Substitutions in a minibinder against a predicted kinase from Betaproteobacteria

The binder covers a surface near the C-terminus of a predicted kinase from Betaproteobacteria, made up of a beta strand, the loops at either end of it and neighboring helices. The binder is a 74-residue miniprotein that lays its second strand alongside the target strand and rests its helix on the adjoining surface. All structures and effects described here are computational predictions, assessed at the binding interface, and none has been measured.

Target sequence: MHERHINPDHYLQTSTGRVFTKERQLAAWDRVYEDLEAALRRRSSTPMQLYLVMGVQGSGKTTWIRRNIAALPGAVFLDAALPAARHRARALDIARRCGVEATTVWINTPLEIALARNASRPADERVPEEAMRSVFSLLEAPTVSEGFVRVVEILDNGVSKGL

Starting binder sequence: QFTFDFLFRLPGIEGLIRITLARKAGLTRREAFERALEEALAQFRLEIGADIDYTYEADDDGRVVVDVTPRPAQ

Predicted complex (target, then binder):
């Protein structure tokens, strides 16, 4: 069930693990947009919000969502890399058409930290390092001019130093 | 637009949260700051898993240093 936590990887799961192919990823994104619009049109006593949680794979996006979802009962979260403005545009258009304000949360994790975290994942959840470097090279800082009412940039400073 | 940089400081840990709010008709800088501070504090409480006591100093450039003391969990 991904009613409030929408992630294209959720549609790539098989009985033996997650399978990534180009065709499956395109189909997953078609389903993401369908589910996003349905979630944002759901009637609720709590005002609806879109949180677009972006960053390179391994940056901590899913962890951030899991920590925050209970504190944000009217929020629907899109959990995906979304490096450039063009990747974010369709979700923003959906939110606008639904009359829902959009916030982006940029988990701005240094690439080397994200790579180390990814390498520690189960094999069927790992993203090839070359793909992560490609996504990182495409990053464009999100801006309110794209249509967000708020941009929250979290500089994951690894301040969880062992001090 | 209004942009505020919140540097959270506590022993052995520092965290930076930048919040940019779209400018709207009627939104003053003071109101924008109050909203941004509230959100940054909420994010930091969730990051450390604790409520906090804090003080802050802000400059004219939107840089805000927040000195934090975590409260023990109940």
């Amino acid at each position: 069930m991904h009613e409030r936590h929408i992630n294209p990887d959720h549609y790539l799961q098989t009985s033996t693990g997650r399978v990534f192919t180009k065709e499956r990823q395109l189909a997953a994104w078609d389903r993401v947009y369908e589910d996003l619009e349905a979630a944002l049109r759901r009637r609720s006593s709590t005002p609806m919000q879109l949180y677009l949680v972006m960053g390179v794979q391994g940056s901590g996006k899913t962890t951030w969502i899991r920590r925050n979802i209970a504190a944000l009962p009217g929020a629907v979260f899109l959990d995906a890399a979304l490096p450039a403005a063009r990747h974010r545009a369709r979700a923003l258009d959906i939110a606008r058409r639904c009359g829902v304000e959009a916030t982006t949360v940029w988990i701005n994790t240094p690439l080397e930290i994200a790579l180390a975290r990814n390498a520690s994942r189960p094999a069927d959840e790992r993203v090839p390092e070359e793909a992560m470097r490609s996504v990182f090279s495409l990053l464009e800082a999100p801006t309110v001019s794209e249509g967000f009412v708020r941009v929250v940039e979290i500089l994951d400073n690894g301040v969880s130093k062992g001090l | 637009q209004f942009t505020f940089d919140f540097l959270f400081r506590l022993p052995g840990i520092e965290g930076l949260i930048r919040i940019t709010l779209a400018r709207k008709a009627g939104l003053t800088r003071r109101e924008a700051f109050e909203r941004a501070l509230e959100e940054a504090l909420a994010q930091f409480r969730l990051e450390i898993g604790a409520d906090i006591d804090y003080t802050y100093e802000a400059d004219d450039d939107g840089r805000v240093v927040v000195d934090v003391t975590p409260r023990p969990a109940q």

Each trial alters the current lead, meaning the highest-ranked design so far. Trial 1 changes Thr20 to Phe in the second strand of the starting binder, where the threonine is hydrogen bonded, backbone to backbone, with target Val151. The result is a large predicted loss, and the substitution is dropped. The variant cannot be placed on the target with confidence, so its contacts are unknown. An aromatic ring may be too bulky to let the strands meet.

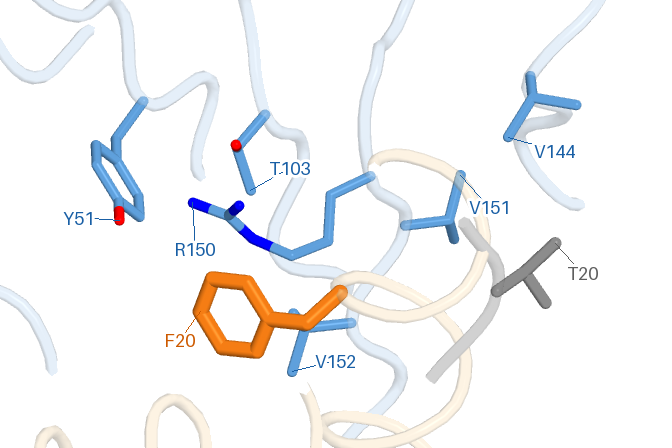
Binder Thr20 to Phe, laid onto the earlier pose near target Val144, Arg150, Val151 and Val152, with the old side chain gray, the new one orange and target residues blue. Throughout, dashed lines are the polar contacts of just the one model drawn; the discussion ignores those that don't recur across predictions.

Trial 2 combines two substitutions in binder loops, Pro11 to Gly and Lys24 to Ala. The proline has no consistent contact with the target, while the lysine forms a salt bridge with target Glu101. The variant ranks far lower than the starting design, and no reliable bound arrangement emerges. Removing the charge pair could be responsible, as could loosening a loop by trading rigid proline for flexible glycine; the trial does not separate them.

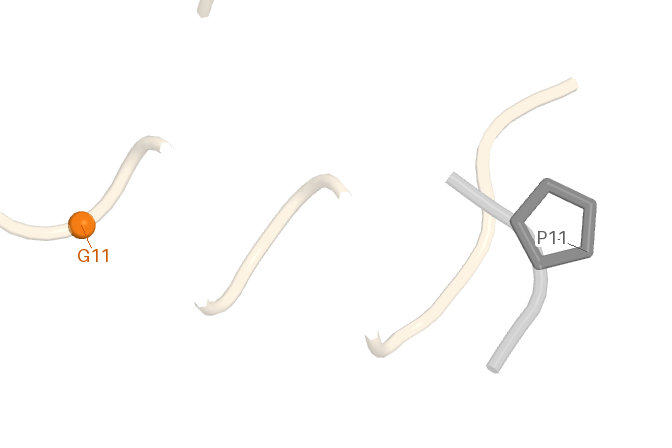
Binder Pro11 to Gly, laid onto the earlier pose, with no target residue near enough to draw.

In trial 3, the binder's second strand receives Ile17 to Val and Ile19 to Val. Ile17 only grazes target Val152 and Glu153, whereas Ile19 rests against target Arg150 and Val152. The pair gives a predicted loss and is not kept. Val17 retains its faint contacts, but Val19 no longer reaches Val152, which binder Glu39 now touches. Binder Gln43 also loses its hydrogen bond to target Asn68. The shorter side chains plausibly leave the interface less well filled.

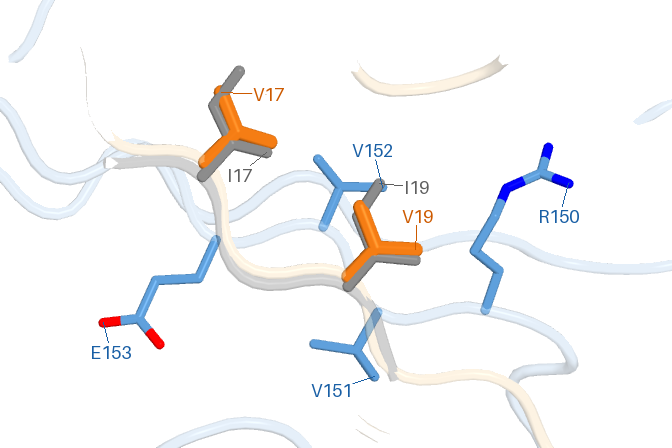
Binder Ile17 to Val and Ile19 to Val, beside target Arg150, Val151, Val152 and Glu153.

Trial 4 returns to the binder position that pairs with the backbone of target Val151, changing Thr20 to Ile. A large predicted loss follows, again without a dependable model of the complex. Isoleucine is beta-branched like threonine and generally suits strands, so strand preference is an unlikely explanation. Both replacements tried here are larger than threonine and lack its hydroxyl, suggesting that small size, polarity or both matter.

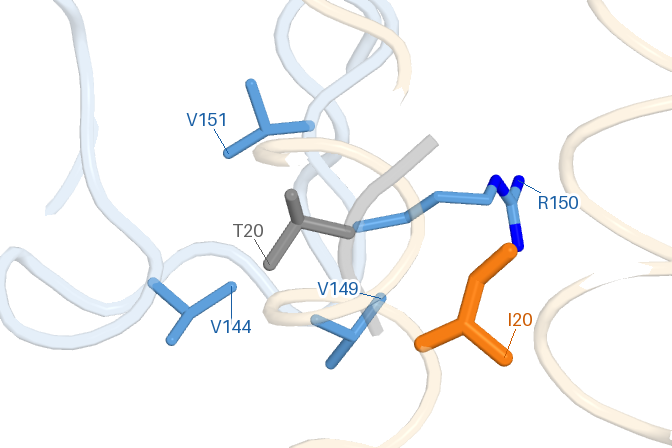
Binder Thr20 to Ile, laid onto the earlier pose near target Val144, Val149, Arg150 and Val151.

Trial 5 changes Gly15 to Met, earlier in the same binder strand, where the glycine makes no lasting contact with the target. This design ranks higher and becomes the current lead. The methionine brushes target Ile154 and Leu155. Its flexible, nonpolar side chain may add some cover to these hydrophobic residues, and replacing glycine may also steady the strand.

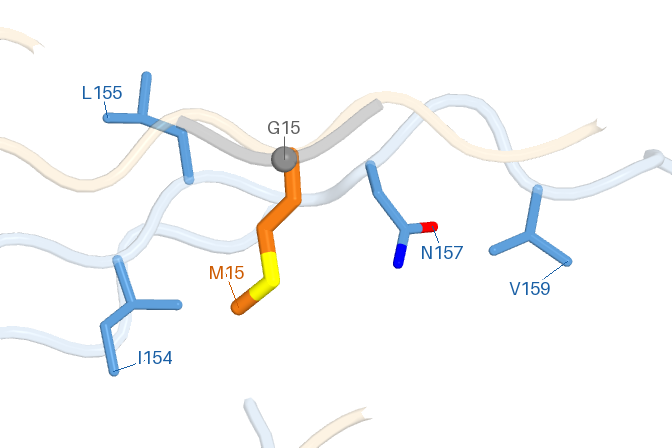
Binder Gly15 to Met, with target Ile154, Leu155, Asn157 and Val159.

Trial 6 introduces Ala73 to Pro in the binder's C-terminal tail, where the alanine does not engage the target. The ranking is essentially unchanged, and the current lead keeps alanine. Proline finds no steady partner either, which probably explains why the position tolerates it.

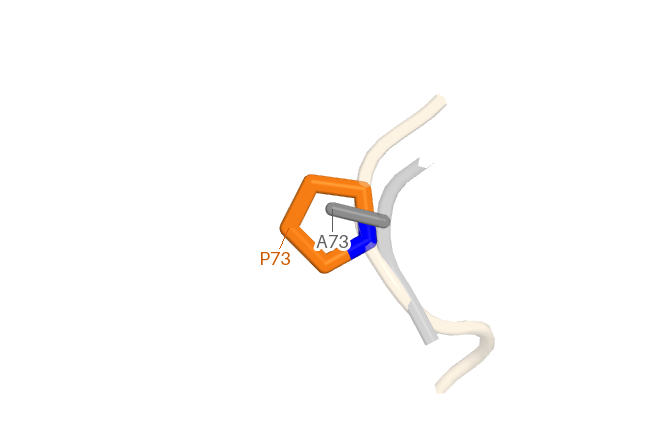
Binder Ala73 to Pro, with no target residue close enough to show.

Trial 7 pairs Gln1 to Arg, at the binder's N-terminus, with Leu46 to Phe in its helix. In the current lead, Gln1 lies against target Val144, and Leu46 lightly touches target Arg67 and Asn68. Together they produce a predicted loss, and neither is retained. Arg1 still meets Val144, and Phe46 settles against target Asn68 and Ala71, but the salt bridge between binder Glu39 and target Arg150 disappears. The larger ring might displace the binder helix, although the new charge at position 1 could also contribute.

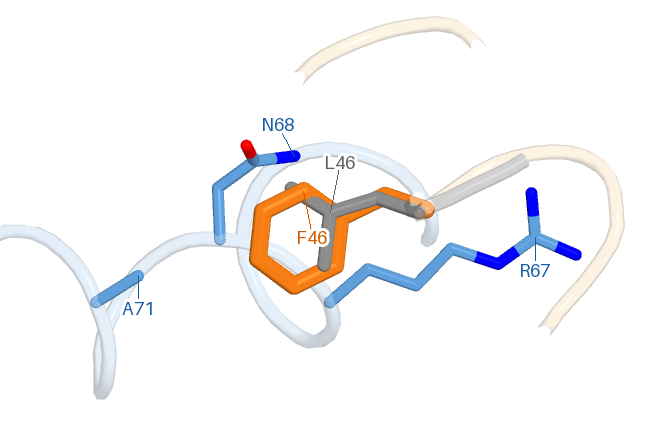
Binder Leu46 to Phe, facing target Arg67, Asn68 and Ala71.

Trial 8 changes Ala22 to Tyr in the loop just after the binder's second strand. The alanine nestles against target Val144 and Val149 and shares a backbone hydrogen bond with the latter. The variant ranks far lower than the current lead. Tyrosine preserves the bond and the packing with Val149 but gives up Val144. A space that accommodates a methyl group probably cannot take a phenol ring.

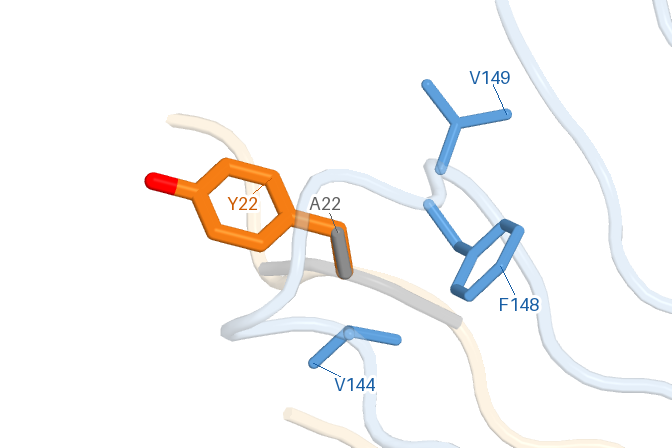
Binder Ala22 to Tyr, near target Val144, Phe148 and Val149.

Trial 9 makes two substitutions in the binder helix, Gln43 to His and Leu46 to Asp. Gln43 lies against target Trp64 and hydrogen bonds to both it and Asn68, while Leu46 skims target Arg67 and Asn68. The predicted loss is large, so the current lead stands. His43 contacts Trp64 and target Val152 without those hydrogen bonds, and Asp46 stays in marginal contact, forming no salt bridge with Arg67. Lost hydrogen bonding and aspartate's poor fit to helices are both plausible causes.

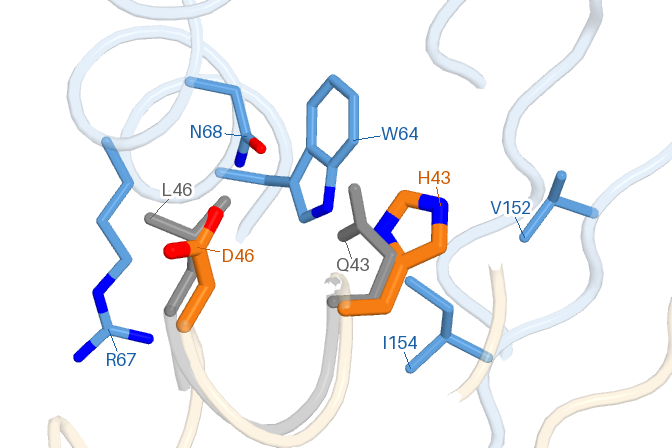
Binder Gln43 to His and Leu46 to Asp, with target Trp64, Arg67, Asn68, Val152 and Ile154.

Trial 10 changes Asp5 to Ala in the binder's first strand, at a position with no persistent target contact. It brings a predicted gain, and Ala5 joins Met15 in the current lead. The alanine makes no steady contact either, but binder Arg18 now packs against target Glu153, its salt-bridge partner. The effect seems indirect: removing a negative charge from the binder's sheet may leave the arginine freer to face the target.

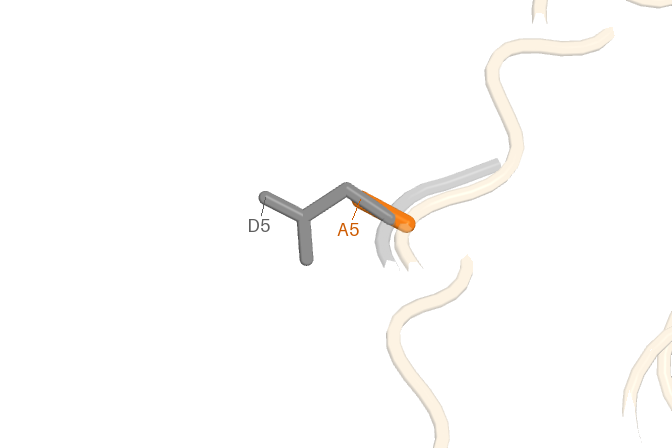
Binder Asp5 to Ala, with no target residue within drawing distance.

Trial 11 changes binder Gln43 to Thr, replacing the side chain that leans on target Trp64 and hydrogen bonds to Trp64 and Asn68. The design ranks lower, and glutamine stays. Threonine touches target Ile154 but keeps none of the earlier interactions. Although polar, it is probably too short to reach the target helix, consistent with a role for glutamine's long side chain and terminal amide.

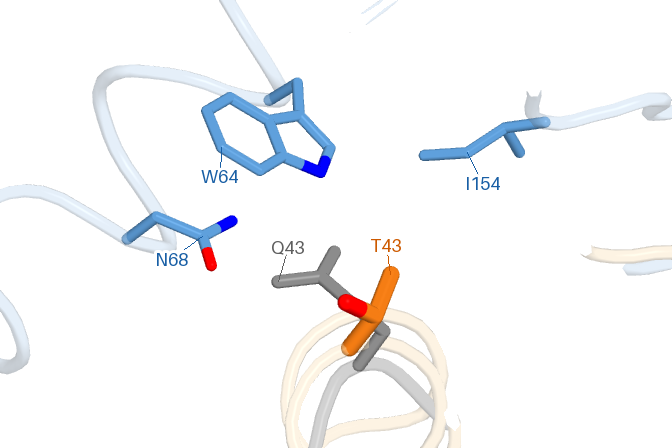
Binder Gln43 to Thr, among target Trp64, Asn68 and Ile154.

In trial 12, the substitution is Ala22 to Thr, at the binder residue seated against target Val144 and Val149. The outcome is a predicted loss, and the current lead is unchanged. Threonine maintains the packing and the backbone hydrogen bond, and binder Gln43 gains contact with target Ile154, so the contacts alone do not explain the result. Taken with the larger loss for tyrosine, it suggests a tight site that penalizes added bulk.

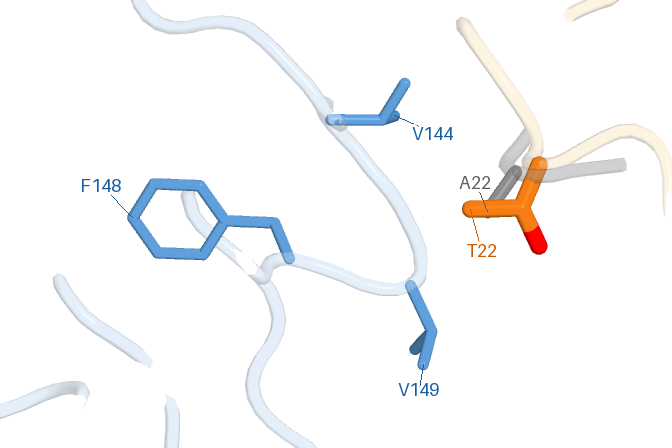
Binder Ala22 to Thr, next to target Val144, Phe148 and Val149.

Trial 13 makes the binder substitution Ile19 to Val on its own, where isoleucine spans target Arg150 and Val152. The variant ranks lower and is set aside. As in trial 3, valine holds only Arg150, and binder Glu39 comes into contact with Val152. Shortening this side chain is thus enough to lower the ranking, probably because isoleucine's extra carbon fills space over the target strand.

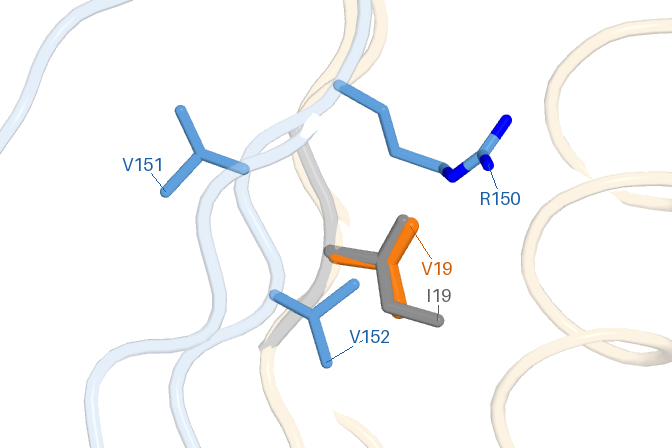
Binder Ile19 to Val, against target Arg150, Val151 and Val152.

Trial 14 changes Arg18 to Trp in the binder's second strand. The arginine engages target Glu153 through backbone hydrogen bonding, side-chain packing and a salt bridge. This substitution gives a large predicted loss and is discarded. Tryptophan keeps the backbone bond and lies across Glu153 and target Leu155, but it cannot form the salt bridge. The added nonpolar contact apparently does not make up for a positive charge beside the glutamate.

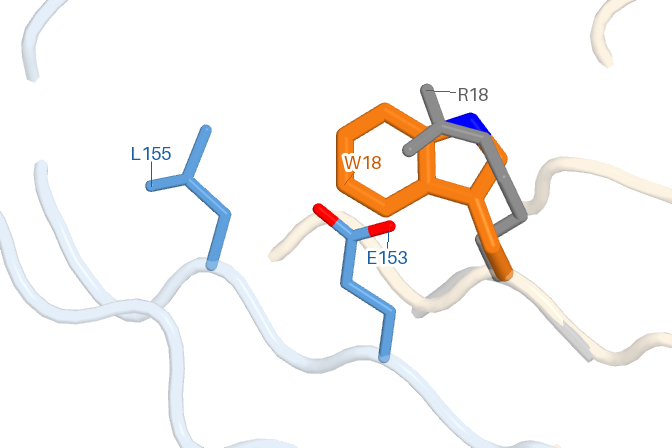
Binder Arg18 to Trp, with target Glu153 and Leu155.

Trial 15 combines Glu39 to Asp and Leu46 to Ile in the binder helix. Glu39 lies along target Arg150 and forms a salt bridge with it, and Leu46 at this stage rests on target Asn68. The combination ranks higher, and both substitutions enter the current lead. Asp39 keeps the salt bridge without the packing, while Ile46 contacts target Arg67 as well as Asn68. Binder Gln43 gains target Ile154 and loses its hydrogen bond to Asn68. The helix may sit more snugly, but neither substitution can be credited alone.

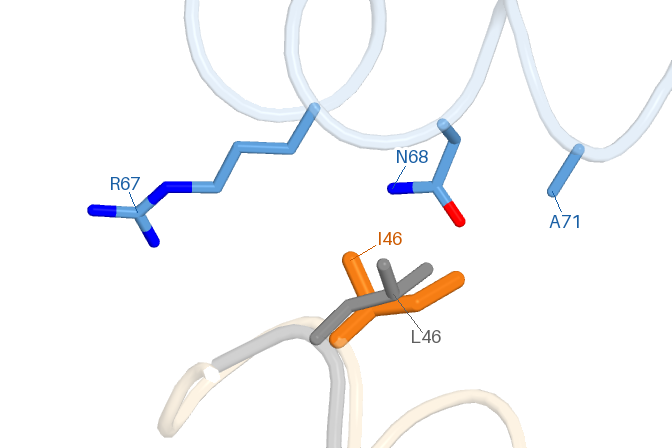
Binder Leu46 to Ile, opposite target Arg67, Asn68 and Ala71.

Trial 16 changes Gly12 to Phe in the loop leading into the binder's second strand, where glycine makes only glancing contact with target Val159 and Ser160. The variant ranks far lower and is not kept. Its position on the target is too uncertain to assign contacts. Glycine can adopt backbone angles that are unfavorable for other residues, so the loop may need it to turn, or may simply lack room for a ring.

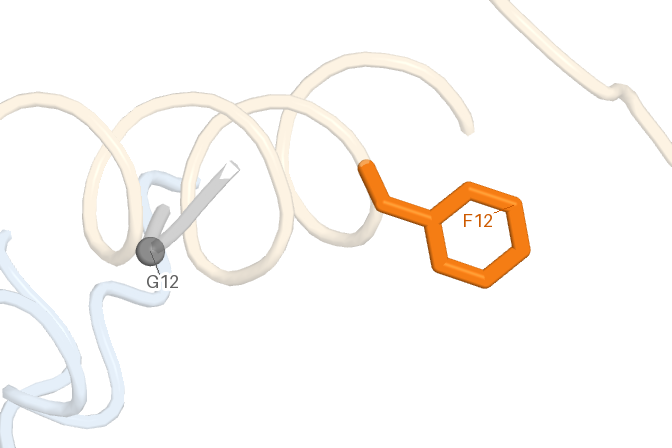
Binder Gly12 to Phe, laid onto the earlier pose, with no target residue near enough to appear.

Trial 17 alters the next binder residue, Ile13 to Glu, where isoleucine sits against target Ser160. There is no clear predicted gain or loss, and the current lead retains isoleucine. Glutamate contacts target Val159 instead. That such different side chains rank alike suggests a partly exposed position at the rim of the interface.

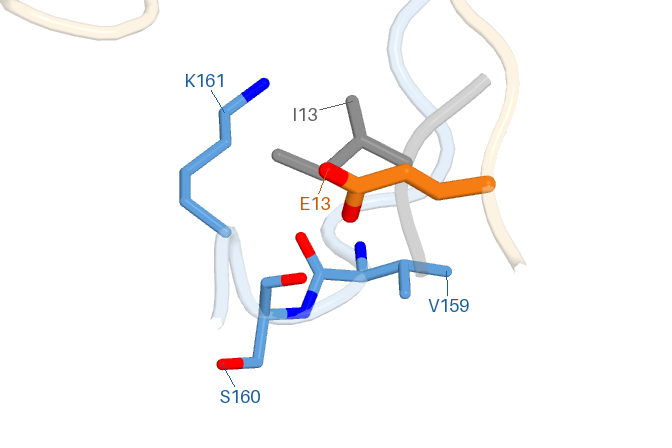
Binder Ile13 to Glu, near target Val159, Ser160 and Lys161.

Trial 18 changes binder Arg18 to Tyr and Asp39 to Tyr. The original residues form salt bridges with target Glu153 and Arg150, respectively. A large predicted loss leaves the current lead in place. Tyr18 keeps its backbone bond and packs against Glu153 and target Leu155, and Tyr39 lies on Arg150, but both salt bridges are gone. The resemblance to trial 14 suggests that losing Arg18 could account for much of the effect, though the contribution of Tyr39 is not isolated.

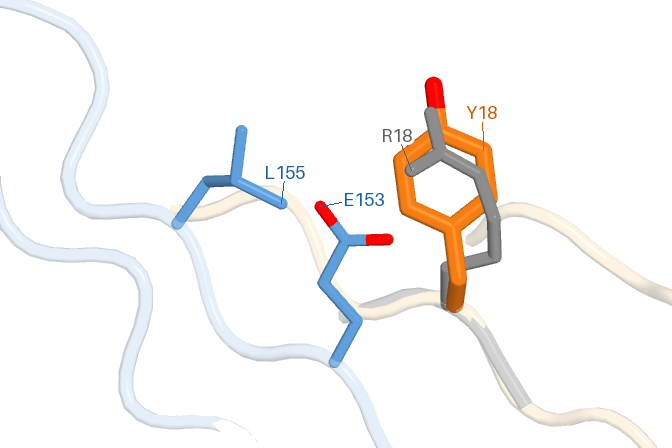
Binder Arg18 to Tyr, beside target Glu153 and Leu155.

Trial 19 joins Ile13 to Glu with Asp39 to Ile. In the current lead, Ile13 touches target Ser160, and Asp39 pairs with the charge of target Arg150. The variant ranks about level and is not adopted. Glu13 again shifts to target Val159, Ile39 only grazes Arg150 and target Val152, and binder Ile19 regains a contact with Val152 that the current lead lacks. Since Glu13 alone makes little difference, the salt bridge at position 39 appears dispensable here, perhaps because the restored packing offsets its loss.

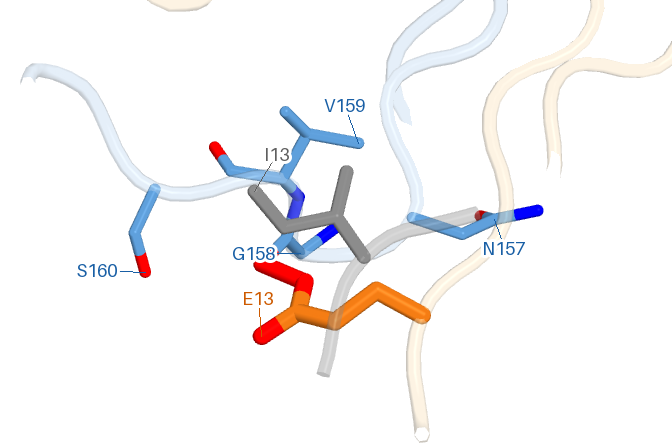
Binder Ile13 to Glu, along target Asn157, Gly158, Val159 and Ser160.

The best design overall is the one from trial 15, carrying Asp5 to Ala, Gly15 to Met, Glu39 to Asp and Leu46 to Ile. It ranks far higher than the starting binder, and its interface is predicted with confidence.

Final binder sequence: QFTFAFLFRLPGIEMLIRITLARKAGLTRREAFERALEDALAQFRIEIGADIDYTYEADDDGRVVVDVTPRPAQ

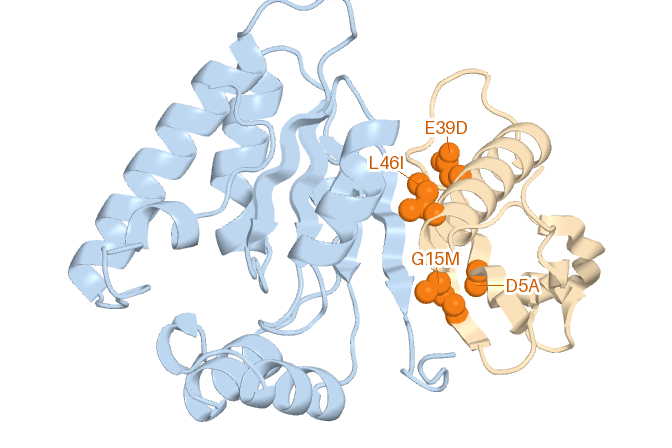
The whole final complex, with the target pale blue, the binder pale orange and the side chains that differ from the start as orange spheres.

Against this target, the predictions favor a binder whose backbone at positions 16, 18, 20 and 22 pairs with target Leu155, Glu153, Val151 and Val149, respectively. Along that stretch of the binder, they favor positively charged arginine at 18 opposite the glutamate, isoleucine over valine at 19, small, polar threonine at 20, and alanine at 22 against target Val144 and Val149. Methionine ranks above glycine at binder position 15, where it packs against target Ile154 in the final model, and alanine ranks above aspartate at position 5, outside the direct interface.

On the binder helix, the predictions favor glutamine at 43, hydrogen bonded to target Trp64, and aliphatic isoleucine at 46 in combination with aspartate at 39. Binder Glu47 forms a modelled salt bridge with target Arg67 but also lies near the like charge of target Asp156, and no trial tests it. Binder positions 13 and 73 tolerate the replacements tried, and position 39 appears able to do without its charge. The changes to avoid, by these predictions, are aromatic residues at binder positions 12, 18, 20 and 22, even modest added bulk at 20 or 22, and shorter side chains at 19 or 43. Binder Pro11 and Lys24 are also best retained, since replacing them together gives a large predicted loss.